# Tuning a minibinder against ribosome recycling factor

A tyrosine on a loop is the landmark of this site on Nocardioides ribosome recycling factor, and side chains from two helices of a 66-residue minibinder gather around it. All structures and binding outcomes here are computed predictions, not assay results.

Target sequence: MNDILNGADAKMAKSVEATREDFAAIRAGRAHPSMFAKIMVDYYGTPTPIQQLASFTAAEARVILVAPYDQGAMKNIVQAIRDSDLGVNPADDGKVVRCVFPELTEERRKEYIKVARSKAEDGRVAVRNLRRTAKQNLEKLEKDGEVGKDDVTGAEKRLDGITKKHTDAIDEMLKNKEAELIEV

Starting binder: MSRRERREIEYRIVEELLVILRDVQMAVIFQMEEEGDSDEEIKPYVQEVNRIHDVLMKRKEELENQ

Here is the predicted structure of the unmutated complex.
């Protein structure tokens, strides 16, 4: 029975992580330094991650300040940001690069909330399906005489707790994602 | 110690190593520039730091997905 419960818990955790990845693909209106994570800057002729070359400060909801550790990299940092898919036009004052992200339109924001809700429901359905499969496997052990009825009842209560843990995680992630989309 | 707790500690270690790597890189590169080293002499150092950075980032991603 522990193998069935542990297997269900692990598979449900994977479904929660798949939902987290789905939410990460939905652009929030609030700017975050992690949006720069894929930008590579030419540093001494070598493509170098921008986060290795500069510090990042969230100055306002849609403003990130980029402060190069090496001012000699400023021109290449600005160019890499400008050439990126971020959709910002970086402005430098000689020491710091100011990146202003455009505000999401109300229509786009509503669209992203709808997508987030759909992805959360898909995740909850996957978790509930895994619960159903695990319950069937527990009941098969009882029918085959490998475990007693009291043991199955106890395992099903633990399964319900595991299921609730994962659906609650999805609900919390959705609540956080909706807040991100609404507030900026 | 639980498996989750162990992963959280290792994650914090990897994050601190990334900060240390950045600080070391800047200190060494500034010293090489001050000593008049050429771009061609500095380039291999940047390449090695980037390799180590990639290793740490891969471990960080593994820990995030566990």
């Amino acid at each position: 029975m522990n193998d069935i419960l542990n297997g269900a818990d692990a598979k449900m955790a994977k479904s929660v992580e798949a939902t987290r990845e789905d939410f990460a693909a939905i652009r929030a209106g609030r700017a975050h330094p992690s949006m720069f994570a894929k930008i590579m800057v030419d540093y001494y002729g070598t493509p170098t991650p921008i986060q290795q070359l500069a510090s990042f400060t969230a100055a306002e909801a849609r403003v990130i300040l980029v402060a190069p550790y090496d001012q000699g990299a400023m021109k290449n940092i600005v160019q890499a940001i400008r050439d990126s898919d971020l959709g910002v036009n970086p402005a430098d004052d000689g020491k710091v690069v100011r990146c202003v992200f455009p505000e999401l339109t109300e229509e786009r924001r509503k669209e992203y909330i709808k997508v987030a809700r759909s992805k959360a429901e898909d995740g909850r359905v996957a978790v509930r399906n895994l619960r159903r499969t695990a319950k069937q496997n527990l009941e098969k052990l009882e029918k085959d005489g490998e475990v007693g009825k009291d043991d199955v009842t106890g395992a099903e209560k633990r399964l319900d707790g595991i299921t609730k843990k994962h659906t609650d995680a999805i609900d919390e992630m959705l609540k956080n994602k909706e807040a991100e989309l609404i507030e900026v | 110690m639980s498996r989750r707790e162990r992963r959280e500690i290792e994650y914090r270690i990897v994050e601190e190593l990334l900060v240390i790597l950045r600080d070391v890189q800047m200190a060494v590169i500034f010293q090489m520039e001050e000593e008049g080293d050429s771009d061609e002499e500095i380039k291999p150092y940047v390449q090695e730091v980037n390799r180590i950075h990639d290793v740490l980032m891969k471990r960080k991603e593994e820990l995030e997905n566990q």

That tyrosine is the target's Y44. The binder's first helix also meets target Y43, Q52, Y69 and D70, while its second follows the target strand from T46 to P49. Each step makes replacements in the binder and is compared with the working design, meaning the best one so far.

## Step 1: R22V, Q25N, F30L and K43E

Here's what these replacements do to the binder: they sharply lower predicted affinity. Beforehand, R22 hydrogen-bonds to target Y69, Q25 hydrogen-bonds to target Q52, F30 rests against target D70, and K43 grazes the target's Y44 loop. The variant cannot be placed reliably. Shortening three contacting side chains probably costs too much, though none can be singled out. The starting design stays.

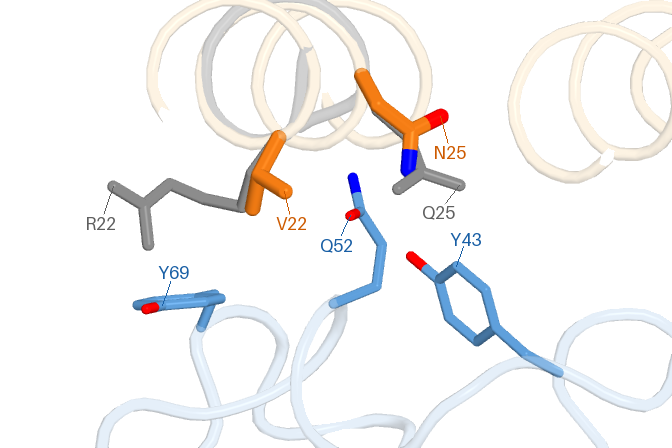
R22V and Q25N, overlaid on the earlier pose near target Y43, Q52 and Y69, with old side chains gray, new ones orange and target residues blue. Each close-up shows one of several predicted models, with close polar atoms joined by dashes; the description keeps to bonds found in a majority of the models.

## Step 2: Q25M

Applied to this binder, Q25M is predicted to benefit binding. This first-helix position trades a hydrogen bond with target Q52 for packing against it. Exposed hydrogen bonds compete with water, so covering Q52 with a flexible, nonpolar side chain may be worth more. M25 joins the working design.

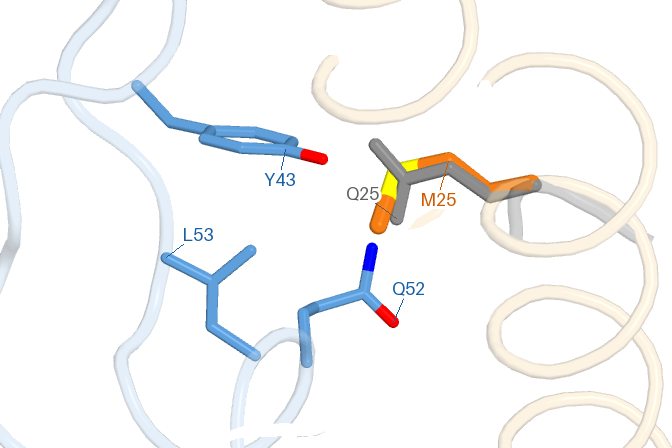
Q25M beside target Y43, Q52 and L53.

## Step 3: E33G

With E33G in place, predicted binding falls. E33, on the first helix, hydrogen-bonds to target Y44 but sits near the like charge of target D70. The variant has no dependable pose. Glycine removes the repulsion, yet it also gives up the bond and may loosen the helix. E33 stays.

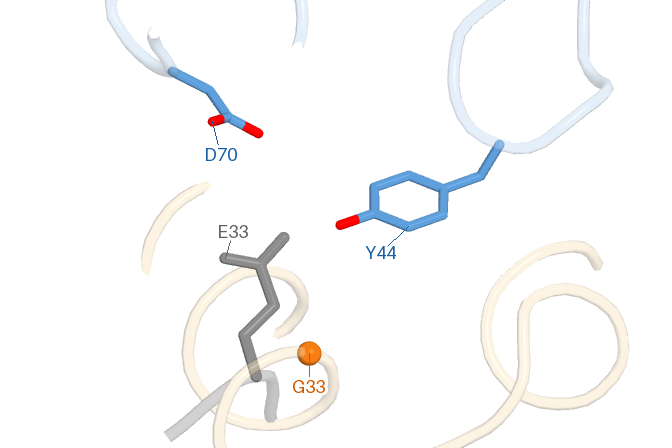
E33G with target Y44 and D70.

## Step 4: K43R

For K43R, the predicted call is no real change in binding. On the second helix, lysine only brushes target Y44, G45 and T46, whereas arginine hydrogen-bonds to the Y44 backbone. That bond may barely repay the cost of immobilizing a long side chain. The working design keeps K43.

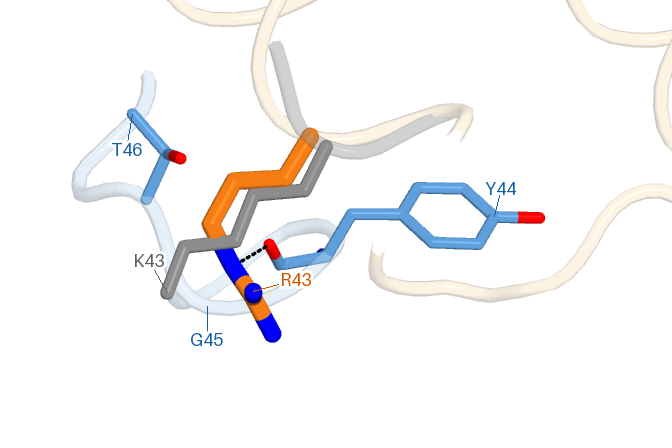
K43R alongside target Y44, G45 and T46.

## Step 5: E33R and H53Y

Here's what this pair does: it raises predicted affinity. R33 preserves the hydrogen bond to target Y44 and turns the repulsion with target D70 into a salt bridge. On the second helix, Y53 lies against target P49 and Q52 as histidine does, but without the hydrogen bond to Q52. The charge reversal is an attractive explanation, although the larger ring could contribute too. Both carry forward.

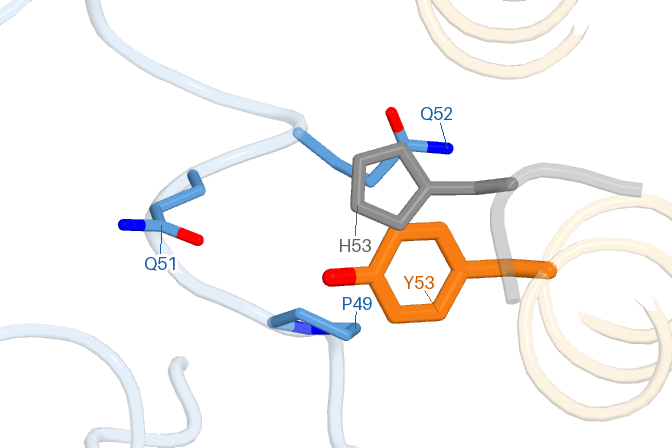
H53Y near target P49, Q51 and Q52.

## Step 6: L18G and R33E

Applied together, L18G and R33E are predicted to be detrimental. Glutamate still bonds to target Y44, but again puts negative charge beside target D70. Binder position 18 hardly reaches target Q52 with either residue. Losing the salt bridge plausibly hurts, and glycine may also weaken the first helix. Neither is kept.

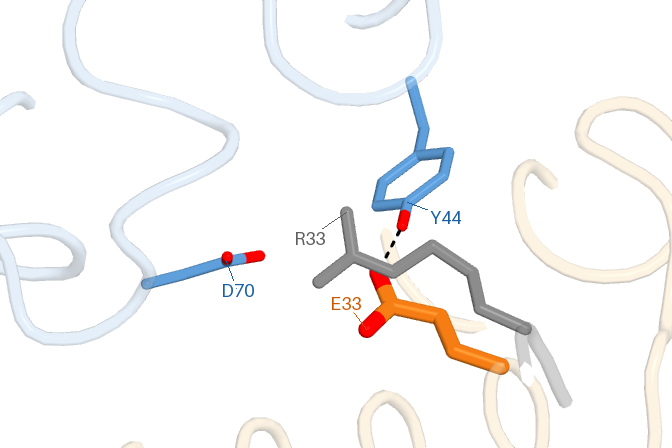
R33E beside target Y44 and D70.

## Step 7: I29L, D39L, I42V and K43S

With these four in place, predicted binding falls steeply. In the working design, I29, D39 and I42 all press against target Y44, I29 also meets target Y43, and K43 skims the loop. No trustworthy pose emerges afterward. Reshaping several sides of the cradle around Y44 may spoil its fit, and the set is dropped.

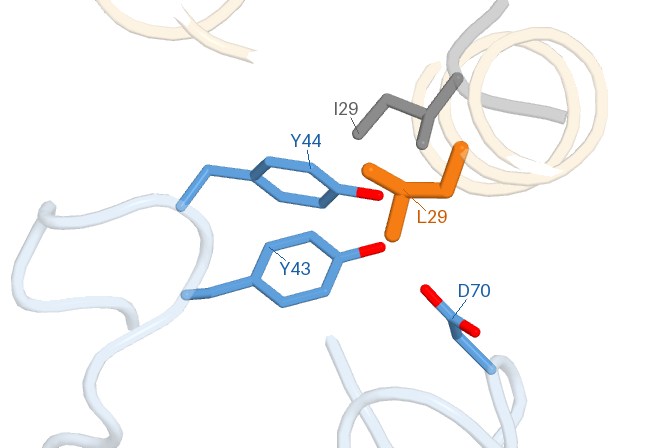
I29L, superimposed on the earlier pose, with target Y43, Y44 and D70.

## Step 8: E16A, M25G, R33E and R51A

The predicted call on this set is reduced binding. Binder positions 16 and 51 make no lasting target contact before or after. G25 loses methionine's packing against target Q52, and E33 swaps the salt bridge to target D70 for repulsion, despite lying against target Y44. Elsewhere, binder M26 and I29 lose contact with target L53 and Y44, respectively. The losses at 25 and 33 are the likeliest causes. The working design stands.

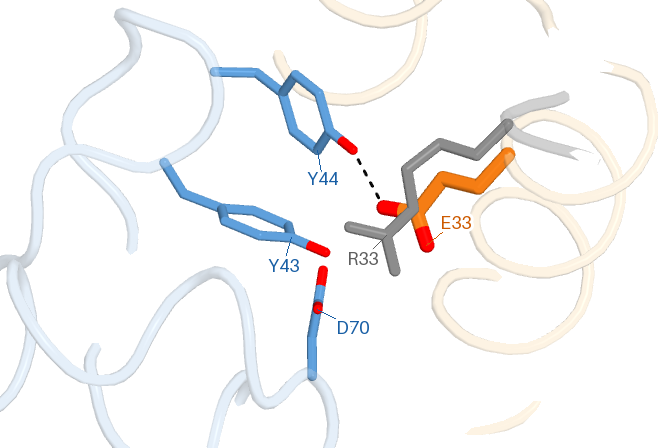
R33E among target Y43, Y44 and D70.

## Step 9: L18M, R22M, R33Q and K43G

Here's what this combination does: it greatly lowers expected affinity. L18 and K43 are peripheral, but R22 hydrogen-bonds to target Y69 and R33 pairs with target D70. The variant's pose is uncertain. Chemically, though, methionine cannot donate that hydrogen bond and glutamine cannot form a salt bridge, which may explain the drop. Nothing carries forward.

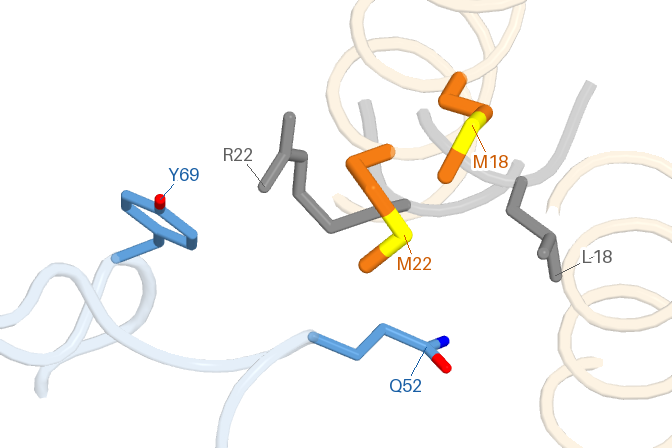
R22M and L18M near target Q52 and Y69.

## Step 10: L21N, I29V, K43R and V49A

Applied to the working design, these replacements are predicted to improve binding. V29 keeps contact with target Y44 while giving up target Y43, and R43 gains a hydrogen bond to the Y44 backbone. Binder positions 21 and 49 only graze target Q52, before and after. Binder Y53 also gains a hydrogen bond to target Q51.

Since K43R alone is neutral in step 4, the smaller side chains may help the helices settle against the target, but no single replacement can take the credit. All four are kept.

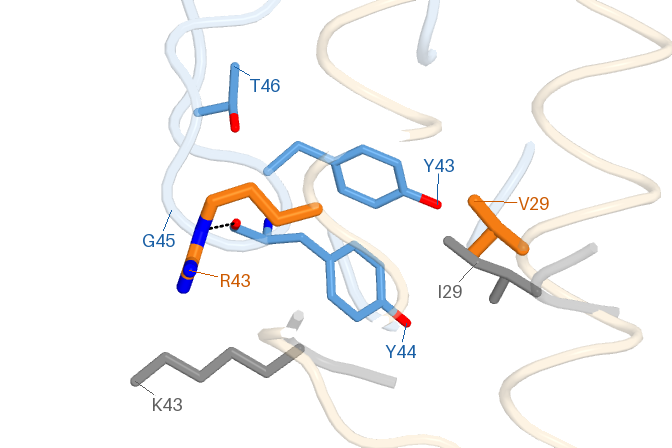
I29V and K43R with target Y43, Y44, G45 and T46.

## Step 11: I42F

With I42F in place, modelled binding falls. Both side chains meet target Y44 from the second helix, but with phenylalanine, binder V46 loses its packing against that ring while binder R33 gains some. The extra bulk probably distorts the cradle. I42 stays.

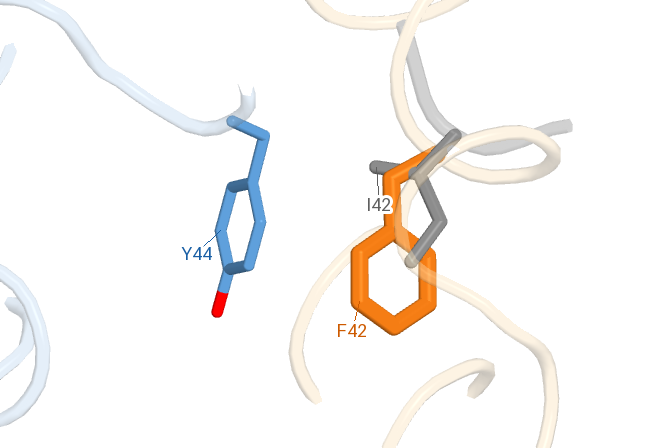
I42F next to target Y44.

## Step 12: D39V

For D39V, the prediction is essentially unchanged binding. Aspartate and valine both lean on target Y44 from the second helix, suggesting that the charge matters little here. D39 stays.

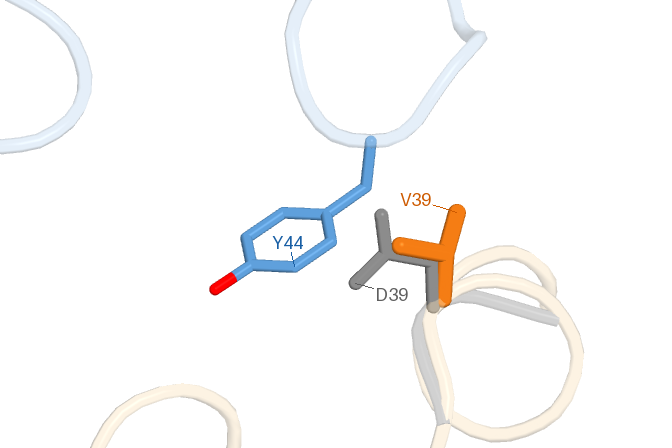
D39V beside target Y44.

## Step 13: Q47V

Here's what Q47V does: it leaves predicted affinity about the same. Either residue at this second-helix position rests on target T46, so glutamine's amide seems dispensable. The working design retains Q47.

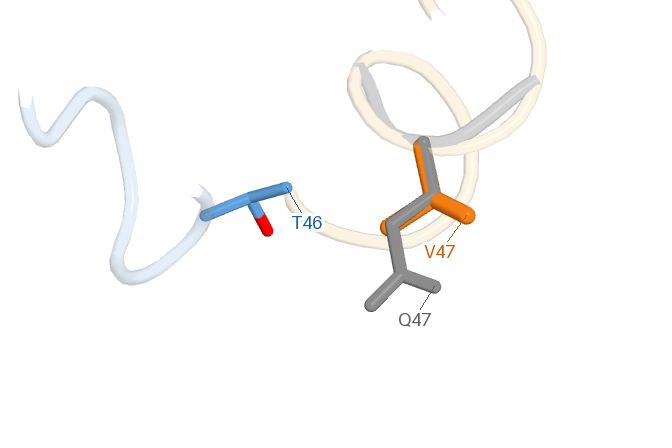
Q47V with target T46.

## Step 14: D39I

Applied to this binder, D39I is predicted to be neutral. Isoleucine maintains aspartate's contact with target Y44, and as with valine, added hydrophobicity appears to buy nothing. It is not adopted.

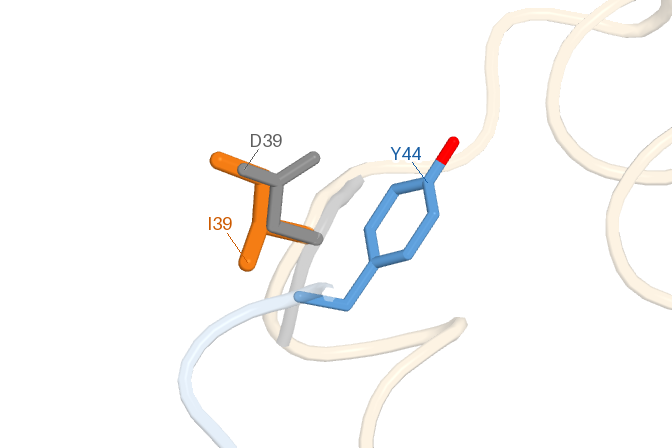
D39I near target Y44.

## Step 15: N21K and R22K

With both lysines in place, predicted binding falls. K21 gains a hydrogen bond to target Q52. K22 still lies against target Q52 and Y69 but loses arginine's bond to Y69. Binder M26 also loses contact with target L53, and binder Y53 its bond to target Q51. Lysine may be a poor substitute for arginine's longer, forked side chain, though K21 could share the blame. Neither is kept.

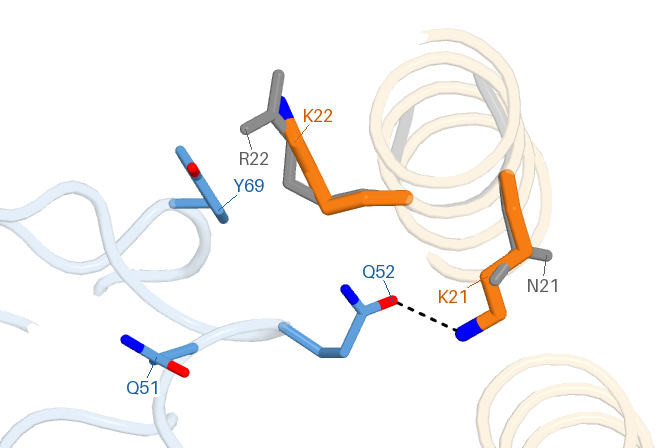
R22K and N21K with target Q51, Q52 and Y69.

## What this target wants from a binder

The best design comes from step 10 and is predicted to bind far better than the start, with a confidently modelled interface. It carries L21N, Q25M, I29V, E33R, K43R, V49A and H53Y.

Final binder: MSRRERREIEYRIVEELLVINRDVMMAVVFQMREEGDSDEEIRPYVQEANRIYDVLMKRKEELENQ

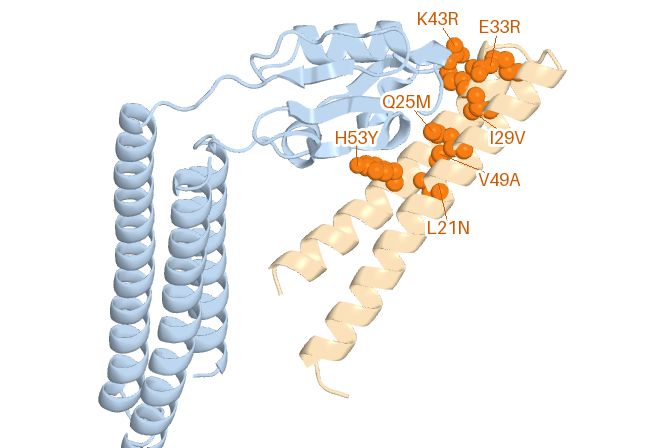
The whole final complex, with the target pale blue, the binder pale orange and side chains that differ from the start as orange spheres.

The predictions favor a compact aliphatic cradle around target Y44, built from binder V29, I42 and V46, with R43 bonding to the loop backbone. They favor arginine at binder position 33, linking target Y44 and D70, and at 22, bonding to target Y69, although neither arginine is tested alone. Methionine at binder position 25 has the cleanest evidence of a gain.

The rest of the modelled interface has binder M26 against target Y43, L53 and Y69, binder F30 against target D70, and binder N50 bonding to target T48 and the P47 backbone. Binder Y53 covers target P49 and Q52 while bonding to Q51. Binder positions 39 and 47 tolerate the branched nonpolar residues tried there.

The predictions argue against glycine or negative charge at binder position 33, a bulky ring at 42, giving up R22, and reshaping several sides of the Y44 cradle at once.